Side-chain choices in an antibody against a helix-turn-helix protein

The target, a helix-turn-helix protein from Streptosporangiaceae, or possibly one domain of it: MPPVETVRHNGPSIRAWRRARGLTITALSKQIEITPSYLSKVERESKTSLSLALACRLASHLKVDLEVLLREKPAVQKKVIANGP

The starting binder, an antibody Fv: VH: QVQLVESGPGRVKPSQTLSLTCTVSGDSISNVDLSWNWIRQPAGKELEWIGRIDADGNTDYNPSLKSRVTISVDRSKNEFSLTLNSVTAADTAVYFCGRESMRTPLAYWGQGTLVTVSS VL: AIQMTQSPSTLSASVGDRVTITCRASQDIDAMLAWYQQKPGKAPKLLIYDADNLHSGVPTRFSGSGSGTEFTLTISSLQPDDFASYYCQQLYPAYTFGRGTKVEIK

Predicted starting complex, target first:
């Protein structure tokens, strides 16, 4: 199978958008099917990267472009995950 | 199936360094969705979380142990390791390695290895 | 660090009994709590995570409830396999465990 792509996320941005949407950690984590503890680590950046799939689910449920949740802009050749649907 | 196996010496002298390795099969230590943990339990006492490491090498340590603890990964062997410096009799315990994921906390544990600190 | 106060420390019960074990956190941990069962000489086994989610393969007589600072593990009808020690764990960073509850045969 193809390798799992990862992205360097922006934890503070994820937290800020979650709060802007009025979501608790528990509520968002249920929507994206992860544990609240894992989402807490993502937001605090005790985890420093995410799978691209999880980052896309976050962007979808927070109703933002993926780029606003990342610390680095995807390279042009690495702008691989357009908005699937 | 996912399997975790602790290995290392069963006895360590006071003031020396305790070193343990957890060998992982059925999963990759490089999987970004997983975190690898060390937990210990002295005989008849409560469980104590020691720390964890993820695929990127980020670590979190129990503050009460942080000054003495190092956790590291060896990606080529699919292993992660614990080093605990300056041990005393209070460090005598069964040591477990464990895996947590983005979907569950510690669902996978090794069988544990007893480490005795004595002269 | 978040302290977990687990009670009772020991509980005597008979097969068929309803058993309740309580954990109290020293601060609000939302629903970020797990429950484990441990038998002598074995590693802990995950029962419940995120306060009330039953882990795959765990019998439905086990249930969890609570949020904030007060949490309960319930065994609706105790079975012979359920005589063991039980531990709660808070799931914020720097994980801490309760001291355990030993469930013994009456």
């Amino acid at each position: 199978m193809p390798p799992v792509e990862t992205v360097r996320h922006n934890g503070p941005s994820i937290r800020a958008w979650r709060r802007a949407r009025g979501l608790t950690i528990t509520a968002l984590s249920k929507q994206i099917e992860i544990t609240p503890s894992y989402l807490s680590k993502v937001e605090r950046e005790s985890k420093t990267s995410l799978s691209l799939a999880l980052a896309c689910r976050l962007a979808s449920h927070l109703k933002v472009d993926l780029e606003v949740l990342l610390r680095e802009k995807p390279a042009v050749q690495k702008k691989v995950i357009a908005n699937g649907p | 199936q996912v399997q975790l196996v602790e290995s290392g010496p069963g006895r360590v002298k006071p003031s020396q360094t305790l070193s343990l390795t957890c060998t992982v099969s059925g999963d990759s230590i490089s999987n970004v969705d997983l975190s690898w943990n060390w937990i210990r339990q002295p005989a008849g006492k409560e469980l104590e979380w020691i720390g964890r490491i993820d695929a990127d090498g980020n670590t979190d340590y129990n503050p009460s142990l942080k000054s003495r603890v190092t956790i590291s990964v060896d990606r080529s062997k699919n292993e992660f390791s614990l080093t605990l410096n300056s041990v005393t009799a209070a460090d005598t315990a069964v040591y477990f390695c464990g895996r947590e994921s983005m979907r569950t906390p510690l669902a996978y544990w090794g069988q544990g290895t007893l480490v005795t600190v004595s002269s | 660090a978040i302290q977990m106060t687990q009670s009772p420390s020991t509980l005597s019960a008979s097969v068929g009994d309803r058993v309740t074990i309580t954990c109290r956190a020293s601060q609000d941990i939302d629903a970020m709590l797990a429950w484990y069962q441990q038998k002598p000489g074995k590693a802990p086994k995950l029962l419940i995570y995120d306060a009330d989610n039953l882990h795959s393969g765990v019998p439905t007589r086990f249930s969890g409830s609570g949020s904030g600072t007060e949490f309960t593990l319930t065994i609706s009808s105790l079975q012979p396999d359920d005589f063991a020690s039980y531990y709660c764990q808070q799931l914020y960073p720097a994980y801490t465990f309760g001291r355990g509850t030993k469930v013994e045969i009456k």

The site comprises the target's helical residues Ile25, Thr26, Pro36 to Tyr38, Ser40, Lys41 and Arg44, and its loop residues Thr6, Glu33 to Thr35 and Ser46 to Ser51. Binder residues carry the prefix H: or L: for the heavy or light chain and are numbered sequentially along each, while target residues have no prefix. Each variant is made from the template, the best design so far. All structures and binding changes here are computed predictions, not experimental observations.

1. The L:Ala31Glu mutation decreases the binder's predicted affinity for the target. The alanine, in CDR-L1, makes no lasting contact, and glutamate only grazes target Thr26. Placing another acid beside L:Asp30, which hydrogen-bonds to that threonine, may be unfavorable, but the contacts do not settle the cause.

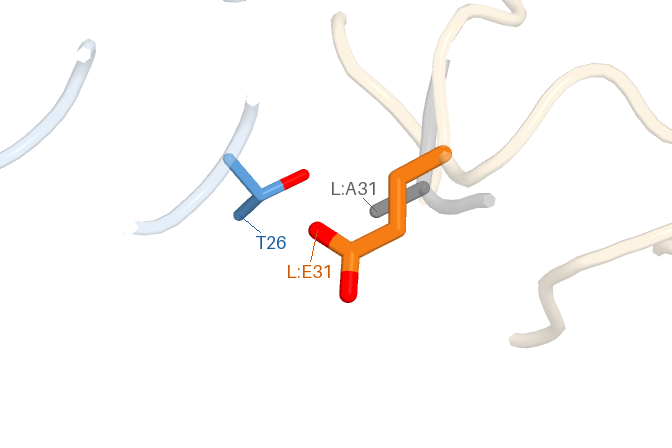
L:Ala31Glu near target Thr26, with the old side chain in gray, the new one in orange and the target in blue. Dashes in these pictures mark polar contacts in a single prediction; only those that persist from model to model count as bonds in the text.

2. H:Val32Ser is likely a major setback. This CDR-H1 valine nestles against target Thr6, Ser49 and Ser51, while its backbone hydrogen-bonds to Tyr38 and Lys47. The serine variant cannot be placed reliably on the target, suggesting that valine's nonpolar bulk helps seat the loop.

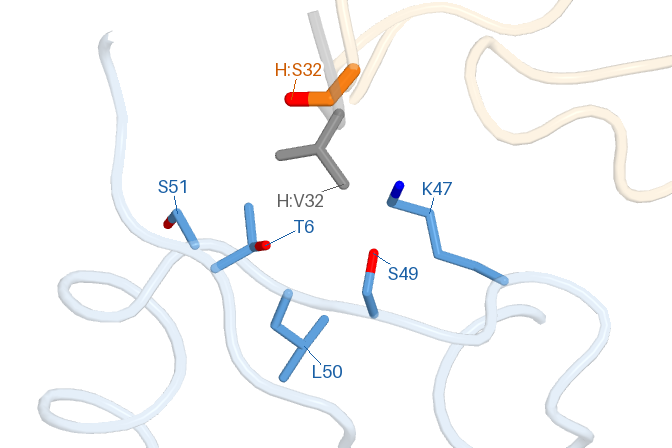
H:Val32Ser among target Thr6, Lys47, Ser49, Leu50 and Ser51.

3. With H:Asn58Ile in place, the binder is predicted to fall far short of the template. In CDR-H2, the asparagine rests against target Thr48 and hydrogen-bonds to it. Isoleucine's side chain cannot form that bond, which may be why no convincing complex emerges.

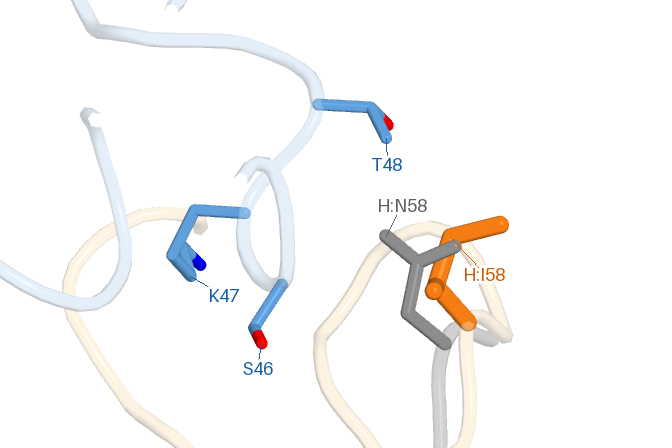
H:Asn58Ile beside target Ser46, Lys47 and Thr48.

4. Built from the same template, the H:Val32Asp variant is modelled as much the weaker binder. Like serine, aspartate leaves the binding geometry uncertain. Burying a charge where valine meets target Thr6, Ser49 and Ser51 is probably costly, and the two mutations together point to a need for nonpolar packing.

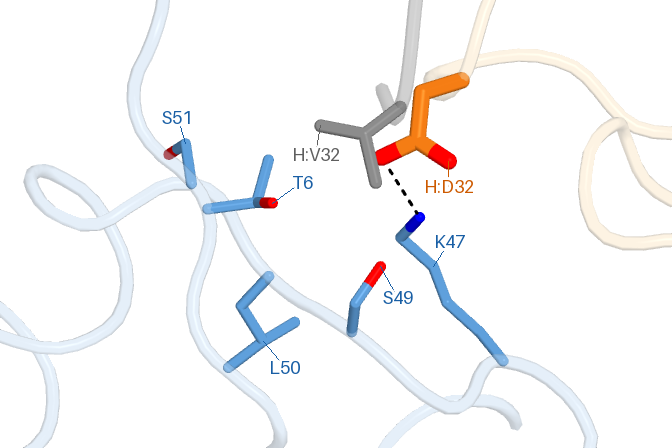
H:Val32Asp with target Thr6, Lys47 and Ser49 to Ser51.

5. If the binder carries L:Tyr95Arg, it is expected to bind far less strongly. The CDR-L3 tyrosine hydrogen-bonds to target Ser37 and Lys41. Arginine gives up those bonds and brings a positive charge close to Lys41, probably repelling it. A new hydrogen bond from H:Arg52 to the backbone of target Ser46 does not compensate.

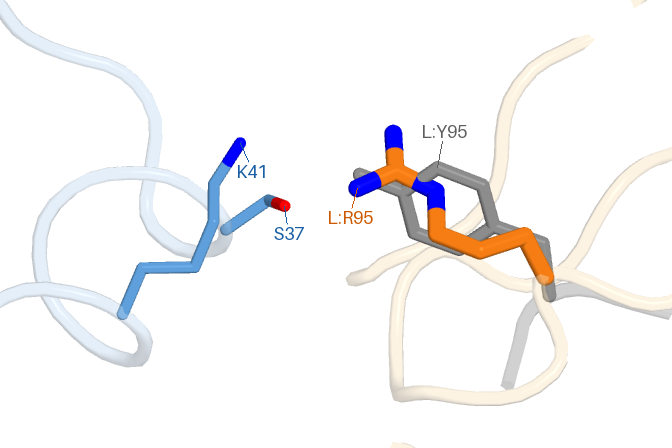
L:Tyr95Arg facing target Ser37 and Lys41.

6. The H:Asp56Tyr mutation sharply decreases computed affinity. This CDR-H2 aspartate hydrogen-bonds to Thr48 and Ser49 in a target loop. The tyrosine variant has no dependable pose, plausibly because a large ring cannot reproduce the close polar fit of a short carboxylate.

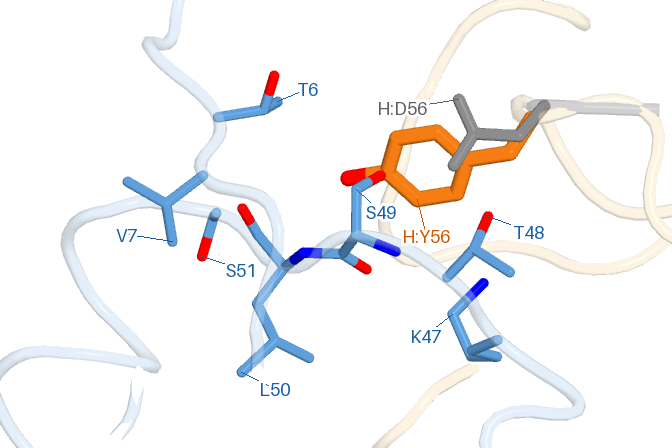
H:Asp56Tyr laid onto the template's pose, with target Thr6, Val7 and Lys47 to Ser51.

7. H:Met102Phe is likely a large step backward. The CDR-H3 methionine lies against target Ile34 and Tyr38, and its main chain hydrogen-bonds to that of Thr35. With phenylalanine, the complex is poorly defined. A rigid ring may not fit where a flexible chain can.

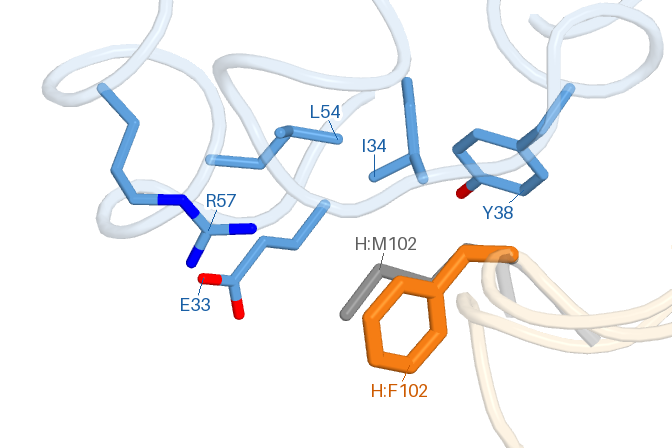
H:Met102Phe among target Glu33, Ile34, Tyr38, Leu54 and Arg57.

8. With H:Asp56Leu in place, the modelled binder greatly underperforms the template. Leucine branches like aspartate but offers no hydrogen-bonding group to target Thr48 and Ser49, and its variant finds no clear placement. Tyrosine's size is therefore unlikely to be the only difficulty at this position.

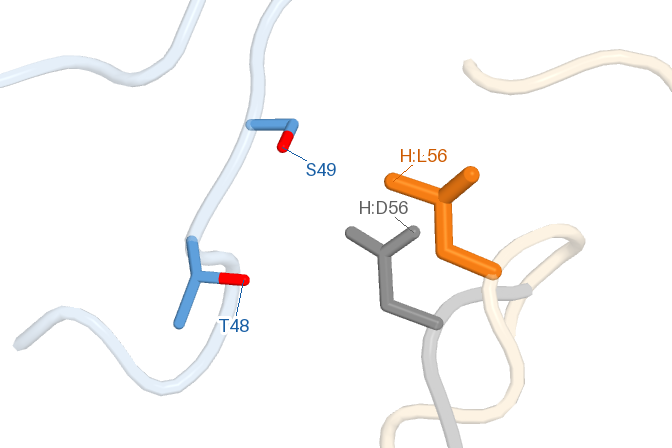
H:Asp56Leu beside target Thr48 and Ser49.

9. The H:Asp33Ile variant is predicted to be a far weaker binder than the template. The aspartate, in CDR-H1, only brushes target Tyr38 and Ser51, yet isoleucine leaves no trustworthy pose. Such light contact does not explain the loss, though aspartate might support the shape of its own loop.

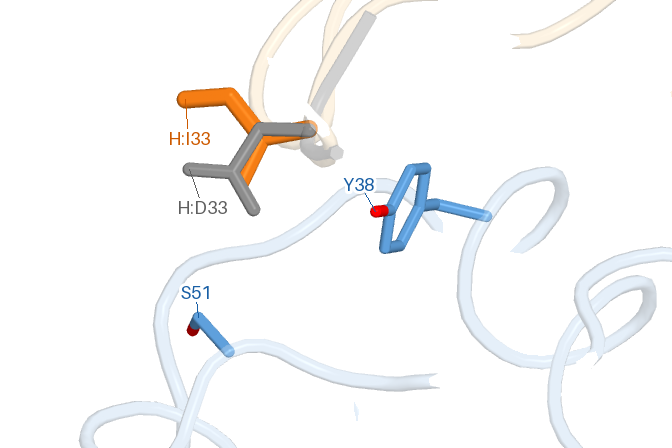
H:Asp33Ile near target Tyr38 and Ser51.

10. If given H:Asp33Phe, the binder is expected to hold the target much less tightly. An aromatic ring could in principle build on aspartate's faint contact with target Tyr38, but no reliable complex results. A lightly touching residue is not necessarily free to change.

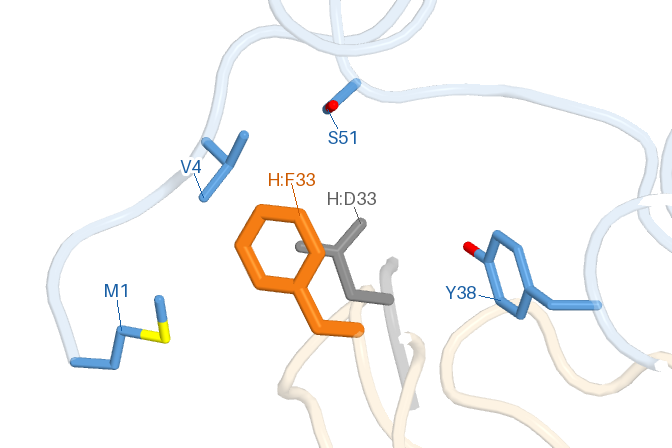
H:Asp33Phe with target Met1, Val4, Tyr38 and Ser51.

11. The H:Met102Ser mutation lowers predicted affinity. Serine retains the contacts with target Ile34 and Tyr38 and the main-chain bond to Thr35. Elsewhere, H:Val32 gains contact with target Leu50, while L:Pro93 loses its packing against Arg44. The loss is milder than with phenylalanine, perhaps because serine fits but supplies less nonpolar surface than methionine.

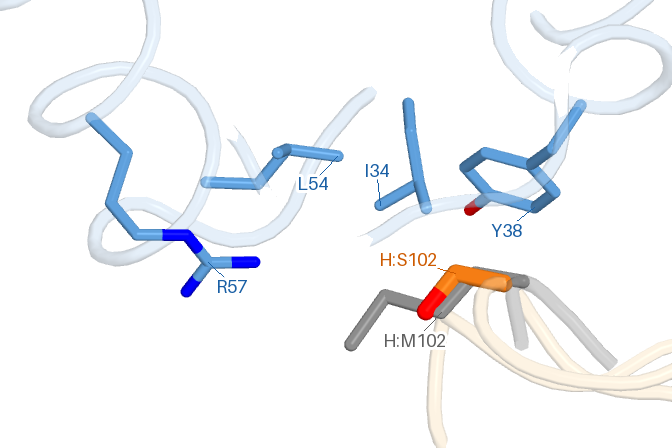
H:Met102Ser among target Ile34, Tyr38, Leu54 and Arg57.

12. H:Asp56Ala is likely a severe setback. Alanine removes the carboxylate facing target Thr48 and Ser49, and the binder's position becomes uncertain. Since so small a residue is unlikely to clash, lost polar bonding is the simplest reading. The starting design is still the template.

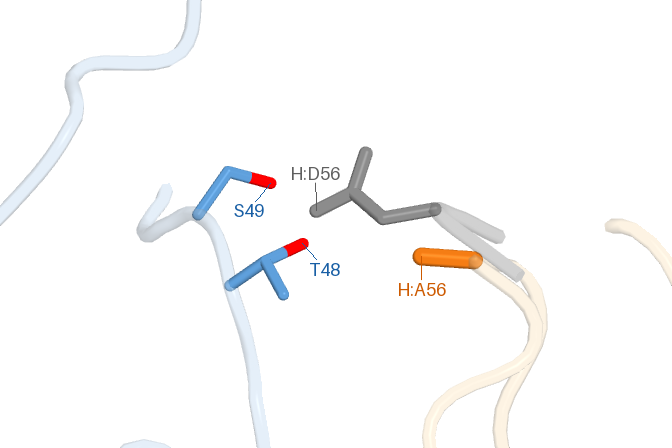
H:Asp56Ala next to target Thr48 and Ser49.

13. With L:Asn53Lys in place, the binder is predicted to outbind the template. The CDR-L2 asparagine has no persistent contact, and lysine just reaches target Lys30, a like charge. H:Val32 also gains packing against target Leu50, but it does so in the unfavorable H:Met102Ser variant too, so the contacts offer no clear explanation. This variant becomes the template.

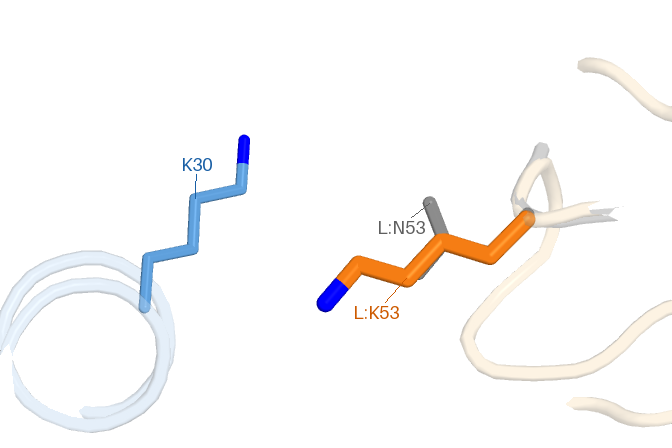
L:Asn53Lys near target Lys30.

14. Built from the new template, the H:Asp33Leu variant is by far the weaker binder in the prediction. Aspartate's glancing contact with target Tyr38 and Ser51 again gives way to an unresolved complex. Three differently shaped hydrophobic residues fare alike, suggesting that polarity or charge matters here.

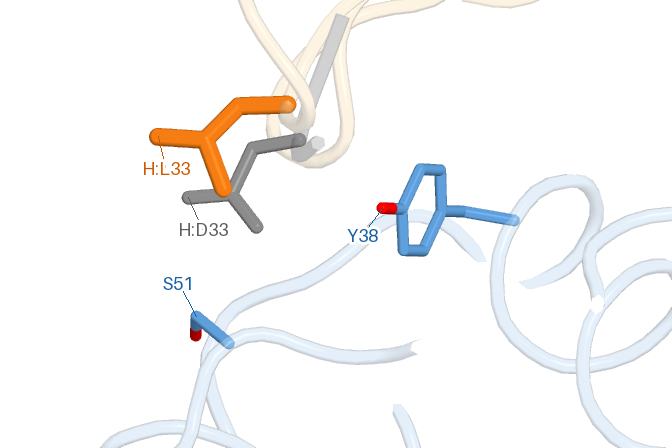
H:Asp33Leu beside target Tyr38 and Ser51.

15. If the binder takes H:Asp56Ile, it is expected to bind much less strongly. Isoleucine cannot replace the hydrogen bonds to target Thr48 and Ser49, and no credible pose is found. Small, branched and aromatic replacements all point to a need for aspartate's compact polar group.

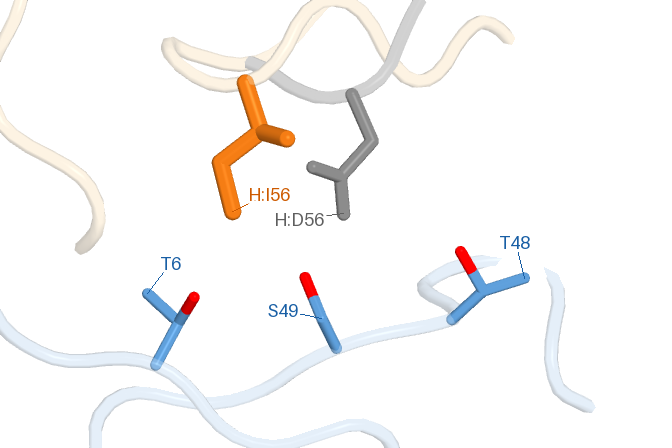
H:Asp56Ile with target Thr6, Thr48 and Ser49.

16. The L:Met32Phe mutation greatly reduces modelled affinity. This CDR-L1 methionine leans on Pro36 and Ser37 in a target helix, whereas the phenylalanine variant cannot be positioned with confidence. As at H:Met102, the surface may suit a pliable side chain better than a ring.

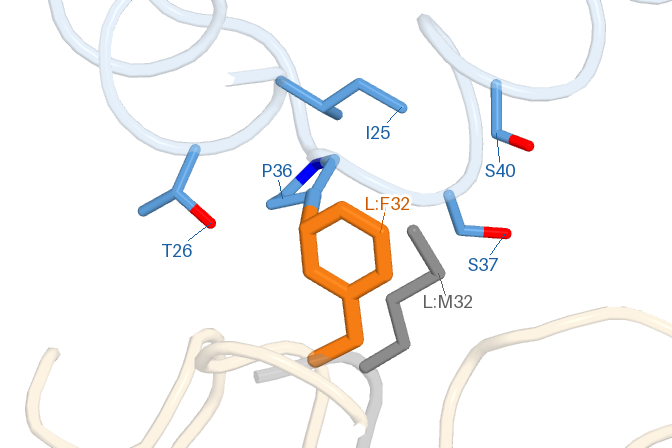
L:Met32Phe among target Ile25, Thr26, Pro36, Ser37 and Ser40.

17. L:Leu91Asp is likely a wash. This CDR-L3 position hydrogen-bonds to target Ser37 through its backbone, and the bond survives the mutation. Aspartate adds packing against Ser37 and L:Tyr92 meets target Ser40, but L:Pro93 loses its packing against Arg44 and L:Tyr95 its bond to Lys41. Gains and losses may cancel, and the template keeps leucine.

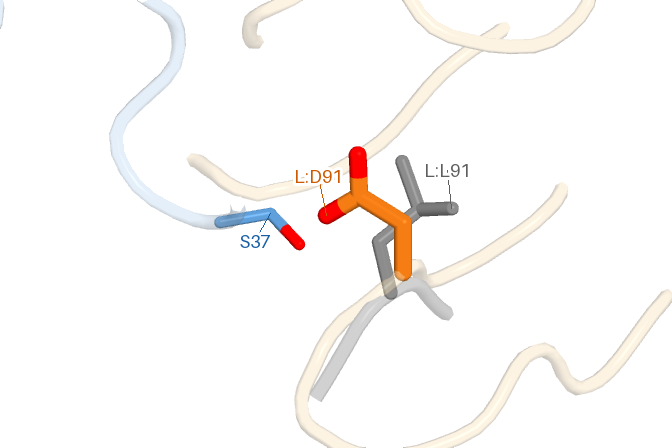
L:Leu91Asp beside target Ser37.

18. With L:Pro93Arg in place, the binder outbinds the template in the prediction. Like proline, this CDR-L3 arginine lies against target Arg44, although it brings like charges together. Arginines can stack, and replacing proline frees the backbone, but the contacts do not establish either as the cause. The mutation is kept.

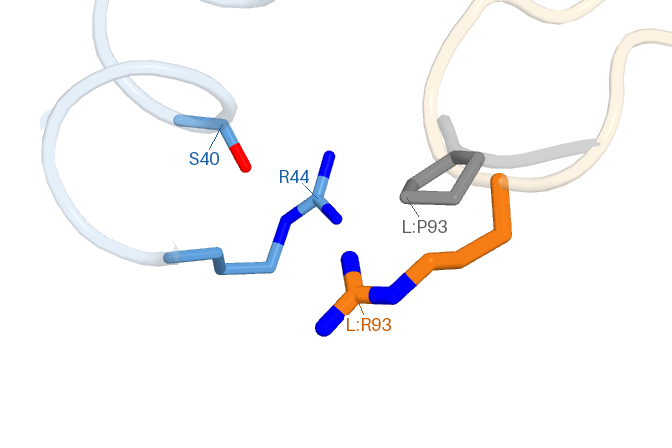
L:Pro93Arg with target Ser40 and Arg44.

The best design overall carries L:Asn53Lys/L:Pro93Arg. It is predicted to be far better than the starting binder, and its interface is modelled with confidence.

Its sequence: VH: QVQLVESGPGRVKPSQTLSLTCTVSGDSISNVDLSWNWIRQPAGKELEWIGRIDADGNTDYNPSLKSRVTISVDRSKNEFSLTLNSVTAADTAVYFCGRESMRTPLAYWGQGTLVTVSS VL: AIQMTQSPSTLSASVGDRVTITCRASQDIDAMLAWYQQKPGKAPKLLIYDADKLHSGVPTRFSGSGSGTEFTLTISSLQPDDFASYYCQQLYRAYTFGRGTKVEIK

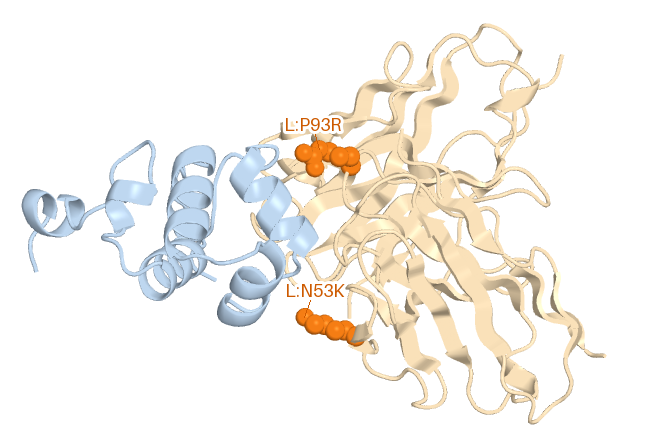
The whole final complex, with the target in pale blue, the binder in pale orange and the L:Asn53Lys/L:Pro93Arg side chains as orange spheres.

Against this target, the predictions favor compact nonpolar packing at H:Val32 and flexible methionines at H:Met102, against target Ile34 and Tyr38, and L:Met32, against Pro36 and Ser37. They favor short hydrogen-bonding side chains at H:Asp56 and H:Asn58 for the target loop around Thr48, L:Tyr95 facing Lys41, and H:Asp33 despite its slight contact. The salt bridges from H:Asp54, H:Glu100 and H:Arg103 to target Lys47, Lys41 and Glu33, respectively, persist in the final design, though no variant tests them.

The predicted gains come from long basic residues at L:Lys53 and L:Arg93, while L:Leu91 tolerates aspartate without benefit. Positive charge is no general remedy, since the predictions disfavor arginine in place of L:Tyr95. They also argue against phenylalanine at either methionine, serine at H:Met102, small polar residues at H:Val32, glutamate at L:Ala31, and nonpolar or aromatic replacements of the kinds tried at H:Asp33, H:Asp56 and H:Asn58.